# Tuning a nanobody against a DUF3892 protein

The starting design is a 116-residue nanobody (VHH) modelled against a DUF3892 domain-containing protein from Chloroflexota. All structures and effects on binding here are a prediction model's presumably reasonable guesses, and none has been measured.

Target sequence: MLKPIFSRPKYDGVVEAVHYEDDGQVAWVRAYERRGPTWSDHVLLDRQTLINRLKKGRRFYAGDRNEFQASEFEVSSRIKLVKTKNGEAIVLGKDKAEKDDLGSLPVI

Starting nanobody: QVQLQESGGGLVQAGGSLRLSCVASGRSIADDEMVWFRQAPGKERKFVAAIVDSSTVYAESVKGRFTISRDNAKNTVHLQMNSLKPEDTAVYYCHSRPVPGPGDYWGKGTQVTVSS

Predicted structure:
């Protein structure tokens, strides 16, 4: 079995901060994205781009890059997309919500 | 500590263009997350565009018309505003946030007025 060589990564993106619109929707996030065996520098993803990533099965977690452990992250809960009456909400660790809520992520 | 000074605002007719500049002093902003906000009369301050490293994001209302850019040699961030509309009328503020690090710095703003 070649698990170590062919194992899928544990996650595909890490969101470290969020900016909300006045109505409480995510306007954009500051994140890192996996680029094959490496990770990107900071990327800014607007709401629709983040939604598209999640719909394609990309796994995003709240967290921070560990500056002392080269290319490692300390991650917490999974960022999920849930259905609402009026569309979709981006949430942290929840299975139900009526509006975007990335919890305790730093607001920028 | 950083001090930010916006310039390039003014009165322009609809369809016109303006280029805003935000010059930083006191330290380098090359590694900062730089953001343009705007505030229309009687309204709350709203996000316009942001840049960190080479990554950019725009408010939907300005996508395709506005471009944020950075000139690290001049310690400056720009906002190129094309196809201006009366609803773009606002005071435009430059905002700097070190990454990583504490700090949250604002310029004093520059007025943009778009006449119809």
């Amino acid at each position: 079995m070649l698990k170590p060589i062919f194992s899928r990564p544990k996650y595909d993106g890490v969101v470290e901060a969020v900016h909300y619109e006045d109505d409480g929707q995510v306007a954009w996030v500051r994140a890192y994205e996996r680029r094959g065996p490496t990770w990107s520098d900071h990327v800014l993803l607007d709401r629709q781009t983040l939604i598209n990533r999640l719909k394609k099965g990309r796994r995003f977690y709240a967290g921070d890059r560990n500056e002392f452990q080269a290319s490692e992250f300390e991650v917490s809960s999974r960022i999920k997309l849930v259905k609402t009456k009026n569309g979709e909400a981006i949430v942290l660790g929840k299975d139900k919500a009526e509006k975007d809520d990335l919890g305790s992520l730093p607001v920028i | 500590q950083v001090q930010l000074q916006e310039s390039g605002g003014g009165l322009v007719q609809a369809g016109g263009s303006l280029r805003l500049s935000c010059v930083a002093s006191g330290r380098s902003i090359a590694d900062d997350e730089m953001v343009w906000f705007r505030q229309a009369p009687g309204k709350e301050r709203k996000f316009v565009a942001a840049i960190v490293d080479s990554s950019t994001v725009y408010a939907e209302s300005v996508k395709g018309r506005f471009t944020i850019s950075r000139d690290n040699a001049k310690n400056t961030v720009h906002l190129q505003m094309n196809s201006l509309k009366p609803e773009d009328t606002a005071v435009y503020y430059c905002h700097s946030r070190p990454v990583p690090g504490p700090g949250d710095y604002w310029g004093k703003g520059t007025q943009v007025t778009v006449s119809s």

Numbering runs sequentially along each chain, without an antibody scheme. The nanobody sits against the target's strands using both loops and framework. Its Glu33, Phe47, Ala50 and Val57 surround target Trp28, while CDR2 follows the target from Asp41 to Asp46 and CDR3 reaches target Arg30, His42 and Ile108. Framework Lys46 and Lys63 form salt bridges with target Asp22 and Asp46, respectively.

Each candidate makes one nanobody substitution in the parent sequence, meaning the best design so far.

## 1. G103L

Gly103 in CDR3 has no stable contact with the target. With leucine there, predicted affinity falls, and the complex cannot be placed confidently. Contacts do not explain this, though the loop may need glycine's backbone freedom.

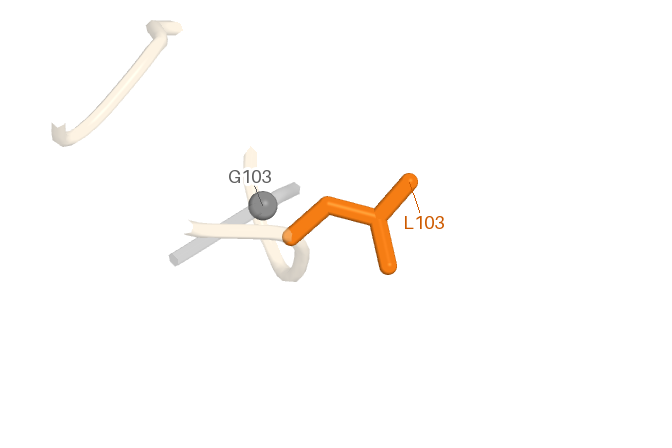
G103L is overlaid on the parent pose with the old side chain gray and the new one orange; target residues, blue in these close-ups, are too distant to appear. Dashes in these pictures mark polar contacts in a single prediction; some don't hold up in repeat predictions, and the text doesn't count them.

## 2. R97P

Arg97 in CDR3 rests against target Ile108. The proline candidate scores below the parent sequence and has no reliable pose. Proline lacks arginine's reach and restricts the backbone, and either could unsettle the loop.

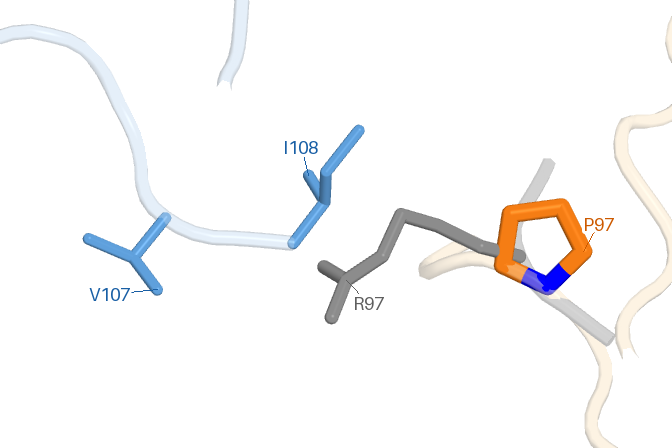
R97P is overlaid on the parent pose near target Val107 and Ile108.

## 3. S55Y

Ser55 in CDR2 touches target Val43 and hydrogen-bonds to the backbone of target Leu44. Tyrosine lowers predicted affinity, leaving the binding mode uncertain. A ring probably cannot sit as close to the strand as serine does.

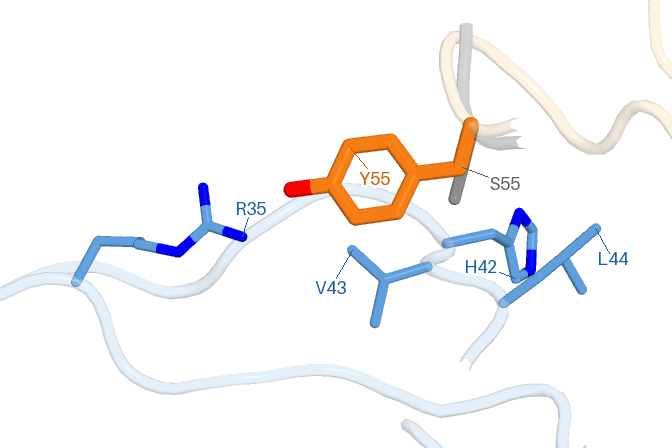
S55Y is overlaid on the parent pose beside target Arg35, His42, Val43 and Leu44.

## 4. E33V

Glu33 in CDR1 lies against target Trp28 and forms a salt bridge with target Arg30. Predicted affinity rises sharply with valine, so E33V enters the parent sequence.

Val33 keeps the Trp28 contact and gives up the salt bridge. Partly burying a carboxylate beside the indole ring may cost more in lost hydration than the ion pair returns.

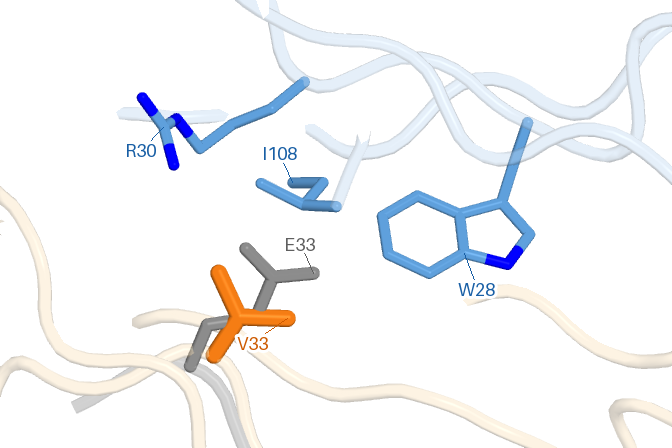
E33V is shown with target Trp28, Arg30 and Ile108.

## 5. S55D

Aspartate now replaces Ser55, the hydrogen-bond partner of target Leu44. This candidate scores far below the parent sequence, with no trustworthy pose. A carboxylate normally cannot donate a hydrogen bond, and its charge is probably costly beside the target's hydrophobic side chains.

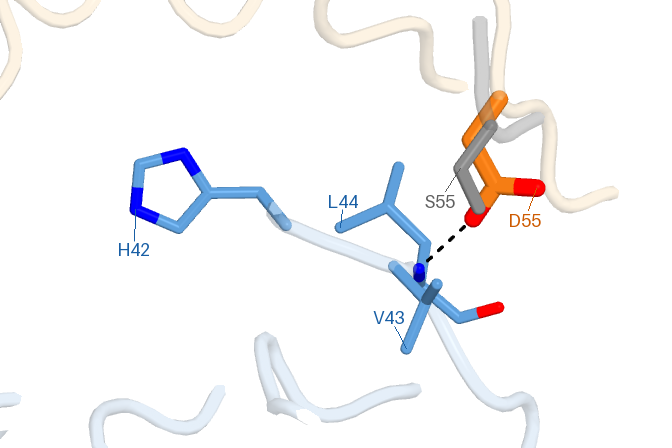
D-for-S substitution S55D is shown with target His42, Val43 and Leu44.

## 6. D53Y

In the current parent sequence, CDR2's Asp53 sits near the like charge of target Asp41. Tyrosine scores above it, and D53Y is carried forward.

Tyr53 lies against target Asp41 and His42, so the gain plausibly combines relief from repulsion with added packing. Nanobody Val33, Val52 and Val57 also pick up contacts with target Arg30, Val43 and Leu45, respectively.

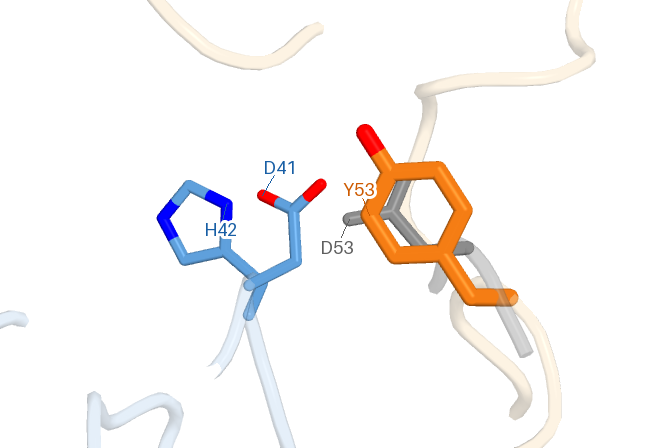
D53Y is shown with target Asp41 and His42.

## 7. V57Q

Val57 in CDR2 nestles among target Trp28, Leu44, Leu45 and Asp46. With glutamine, predicted affinity falls steeply.

Gln57 gains a hydrogen bond to the Leu44 backbone but loses Leu45. Nanobody Val33 and Val35 also come away from target Trp28, and Phe37 from target His19. The longer, polar side chain seems to disturb more packing than its hydrogen bond is worth.

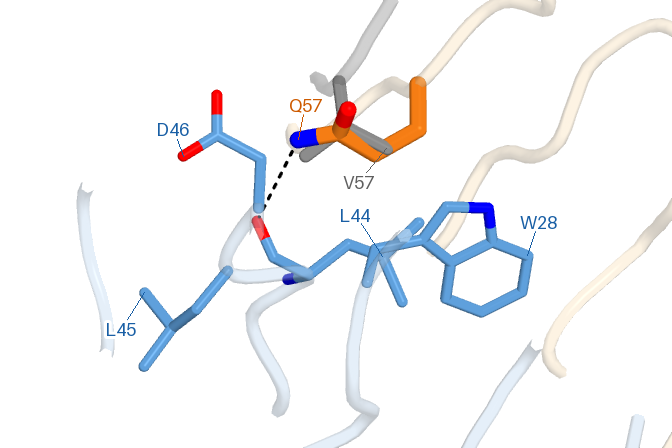
V57Q is shown with target Trp28, Leu44, Leu45 and Asp46.

## 8. V52Y

Val52 in CDR2 covers target His42, Val43 and Leu44. The tyrosine candidate lands far below the parent sequence.

Tyr52 reaches target Arg30 but loses Val43. Nanobody Phe47 gains target Ala27, while Val33 loses target Arg30 and Val35 loses target Trp28. The ring probably crowds CDR1 away from the surface.

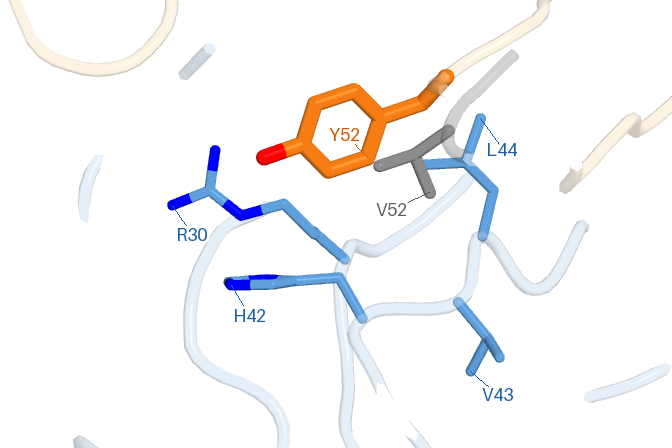
V52Y is shown with target Arg30, His42, Val43 and Leu44.

## 9. S55L

Leucine takes the place of Ser55, alongside target Val43 and Leu44. Predicted affinity falls.

The pose shifts, and Leu55 touches target His42 and Leu44 without the hydrogen bond. Nanobody Phe47 trades target His19 for Ala27 and a backbone hydrogen bond to Glu21. CDR1 loses contacts, and nanobody Glu60 approaches the like charge of target Asp46. Serine may be helping to hold the chains in register.

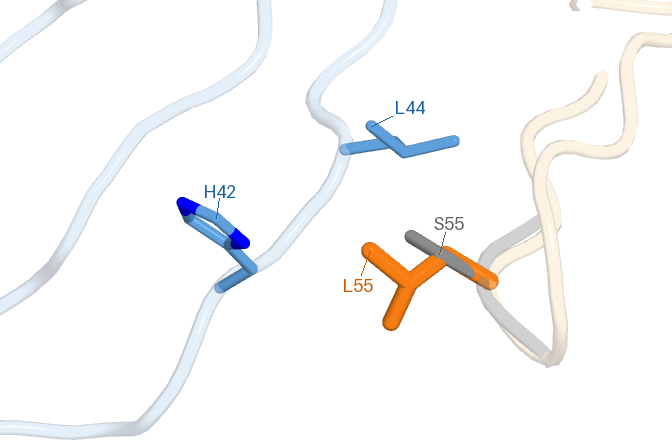
S55L is shown near target His42 and Leu44, with the old binder overlaid on the new pose.

## 10. P100S

Pro100 in CDR3 makes no lasting target contact. Serine raises predicted affinity, and P100S joins the parent sequence.

Ser100 makes no lasting contact either, and nanobody Val33 loses target Arg30, so the contacts leave this gain unexplained. A less constrained loop is one possibility.

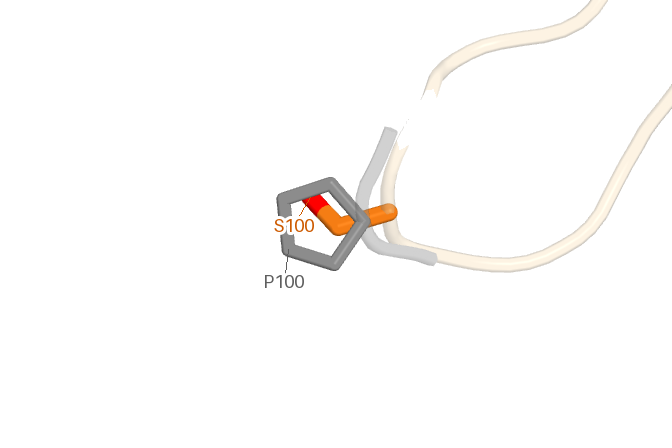
P100S is shown with no target residue close enough to draw.

## 11. V57G

Glycine removes the Val57 side chain that meets target Trp28 and Leu44 through Asp46. The candidate scores far below the parent sequence and yields no dependable pose. It likely leaves a hollow in the hydrophobic patch and loosens the nanobody's backbone.

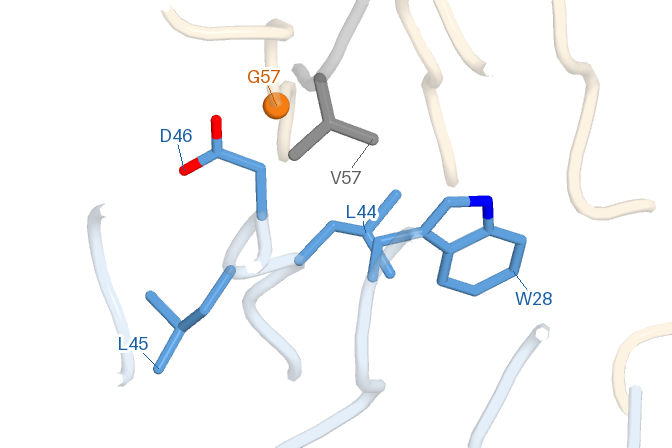
V57G is shown with target Trp28, Leu44, Leu45 and Asp46.

## 12. T56V

Thr56 in CDR2 only grazes target Leu44. Predicted affinity is essentially unchanged with valine, and the parent sequence stays. Val56 has no persistent target contact, suggesting that this similarly shaped side chain lies outside the interface.

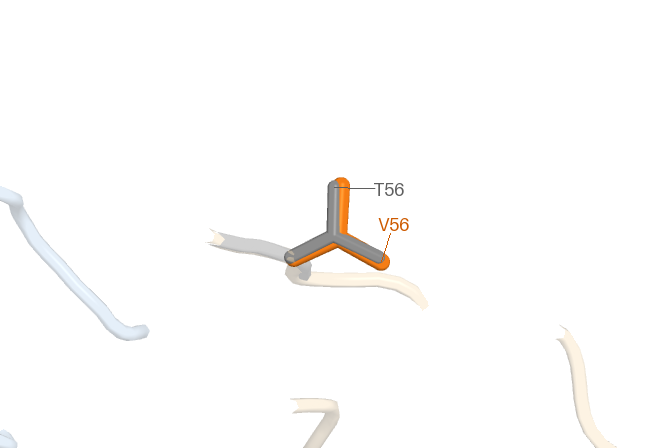
T56V is shown with no target residue in drawing range.

## 13. V57W

Tryptophan replaces Val57 in its niche by target Trp28, Leu44, Leu45 and Asp46. Predicted affinity drops heavily, and no convincing pose emerges. Taken with glutamine and glycine, this suggests that the site needs a hydrophobic side chain of about valine's size.

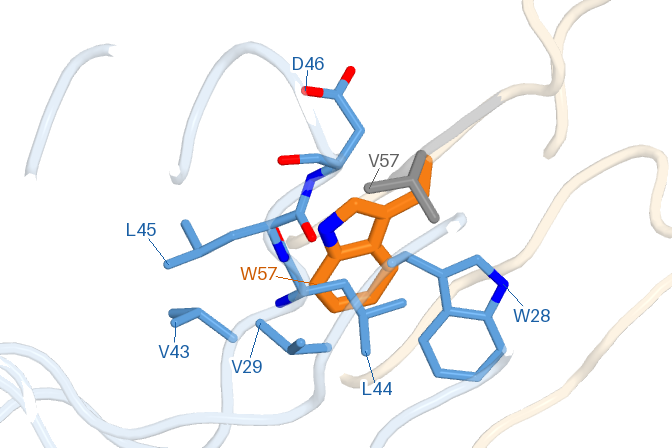
V57W is overlaid on the parent pose among target Trp28, Val29 and Val43 through Asp46.

## 14. V35P

Val35 in CDR1 leans on target Trp28. Proline scores below the parent sequence. Pro35 no longer holds that contact, and its missing backbone NH may also disturb the nanobody's own strand.

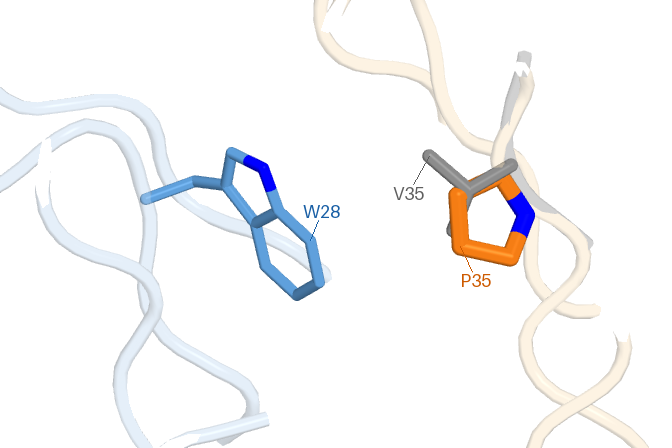
V35P is shown with target Trp28.

## 15. S55R

Arginine is tried at Ser55, which lies against the target's Val43 and Leu44. A large fall in predicted affinity follows, and the pose becomes uncertain. Arginine can donate hydrogen bonds, but it is probably too long to do so from serine's position.

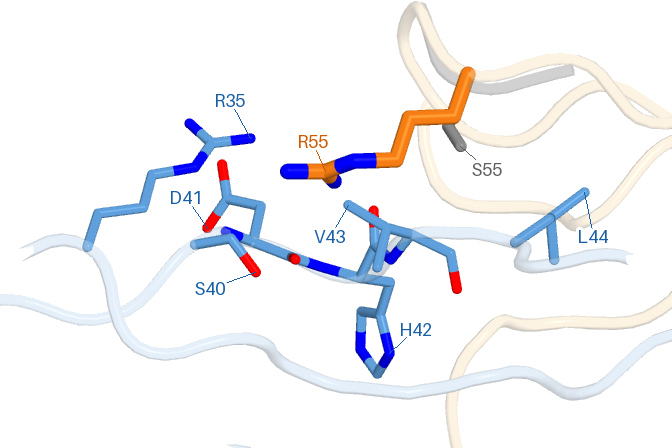
S55R is overlaid on the parent pose near target Arg35 and Ser40 through Leu44.

## 16. S55A

Alanine strips just the hydroxyl from Ser55, next to the target's Leu44 backbone. This candidate scores far below the parent sequence, without a reliable pose. Bulk alone therefore cannot explain the results here. All the replacements tried are consistent with a need for a small, precisely placed hydroxyl.

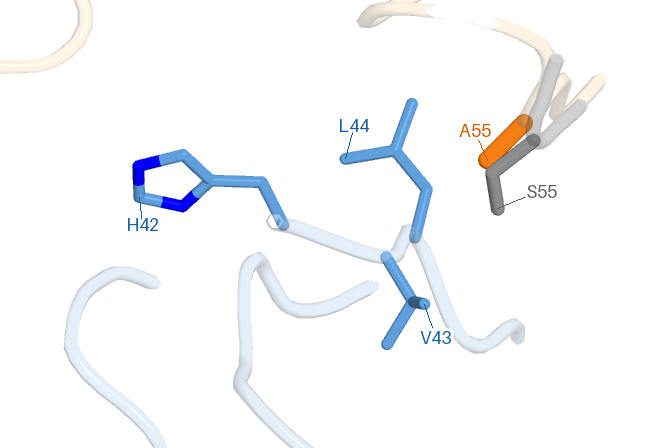
S55A is shown with target His42, Val43 and Leu44.

## 17. I51R

Ile51 in CDR2 just brushes target Leu44. Arginine scores about level with the parent sequence and is not kept. Its contact is equally marginal, although nanobody Val33 now reaches Leu44. The side chain probably points away from the interface.

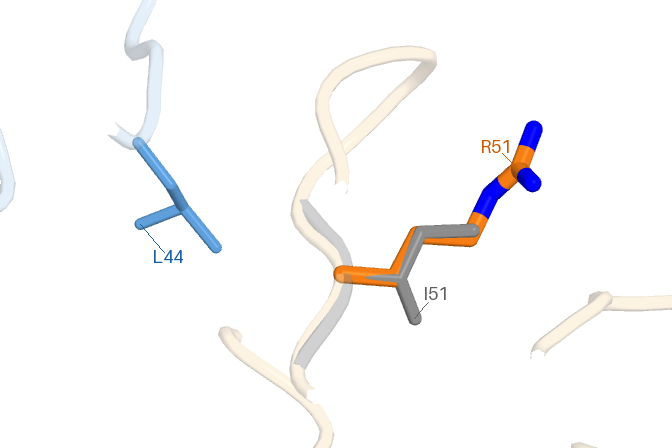
I51R is shown with target Leu44.

## 18. V33G

Val33 in CDR1 touches target Trp28. With glycine, predicted affinity holds roughly steady, and the parent sequence keeps valine.

Gly33 has no stable target contact, so valine's packing appears dispensable in this background. The earlier gain from E33V therefore probably came mostly from removing glutamate.

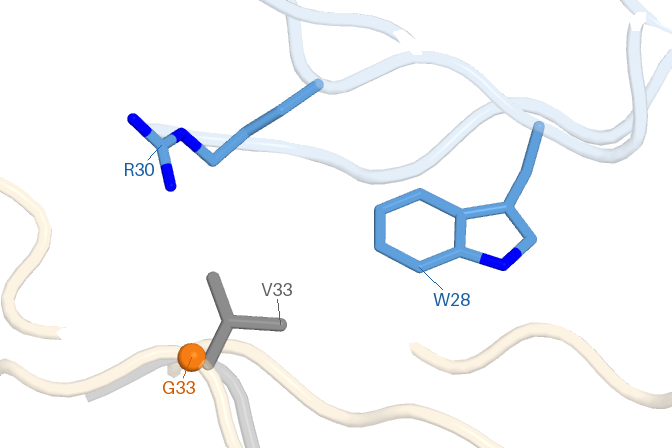
V33G is shown with target Trp28 and Arg30.

## The resulting design

The best design is candidate 10, which carries E33V, D53Y and P100S. It scores far above the starting nanobody, and its interface is predicted with confidence.

Final nanobody: QVQLQESGGGLVQAGGSLRLSCVASGRSIADDVMVWFRQAPGKERKFVAAIVYSSTVYAESVKGRFTISRDNAKNTVHLQMNSLKPEDTAVYYCHSRPVSGPGDYWGKGTQVTVSS

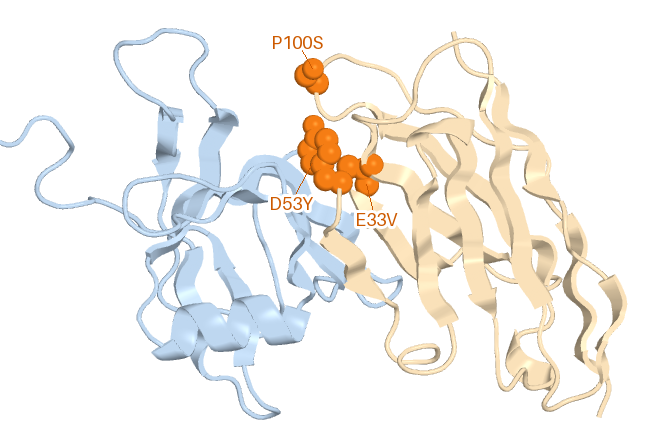
The final complex has the target in pale blue, the binder in pale orange and the substituted side chains as orange spheres.

## What this target wants

The predictions favor close, mostly hydrophobic packing over target Trp28 and the stretch from His42 to Asp46. On the nanobody, that means compact valines at 35, 52 and 57, serine at 55 to hydrogen-bond with the target's Leu44 backbone, and tyrosine over aspartate at 53. Position 33 does well with a small, uncharged residue, even at the cost of a salt bridge.

Nanobody Phe37, Phe47 and Ala50 complete the packing on target His19 and Trp28, Lys63 pairs with target Asp46, and Val99 meets target Arg30 and His42, though none of these was varied. In CDR3, the models prefer Arg97 against target Ile108, along with Ser100 and Gly103 despite their lack of stable contacts. Positions 51 and 56 tolerate the substitutions tried.

The predictions argue against acidic side chains at 33, 53 and 55, large rings at 52, 55 and 57, and proline at 35 or 97. They also disfavor removing the hydroxyl at 55, or making 57 polar or leaving it without a side chain.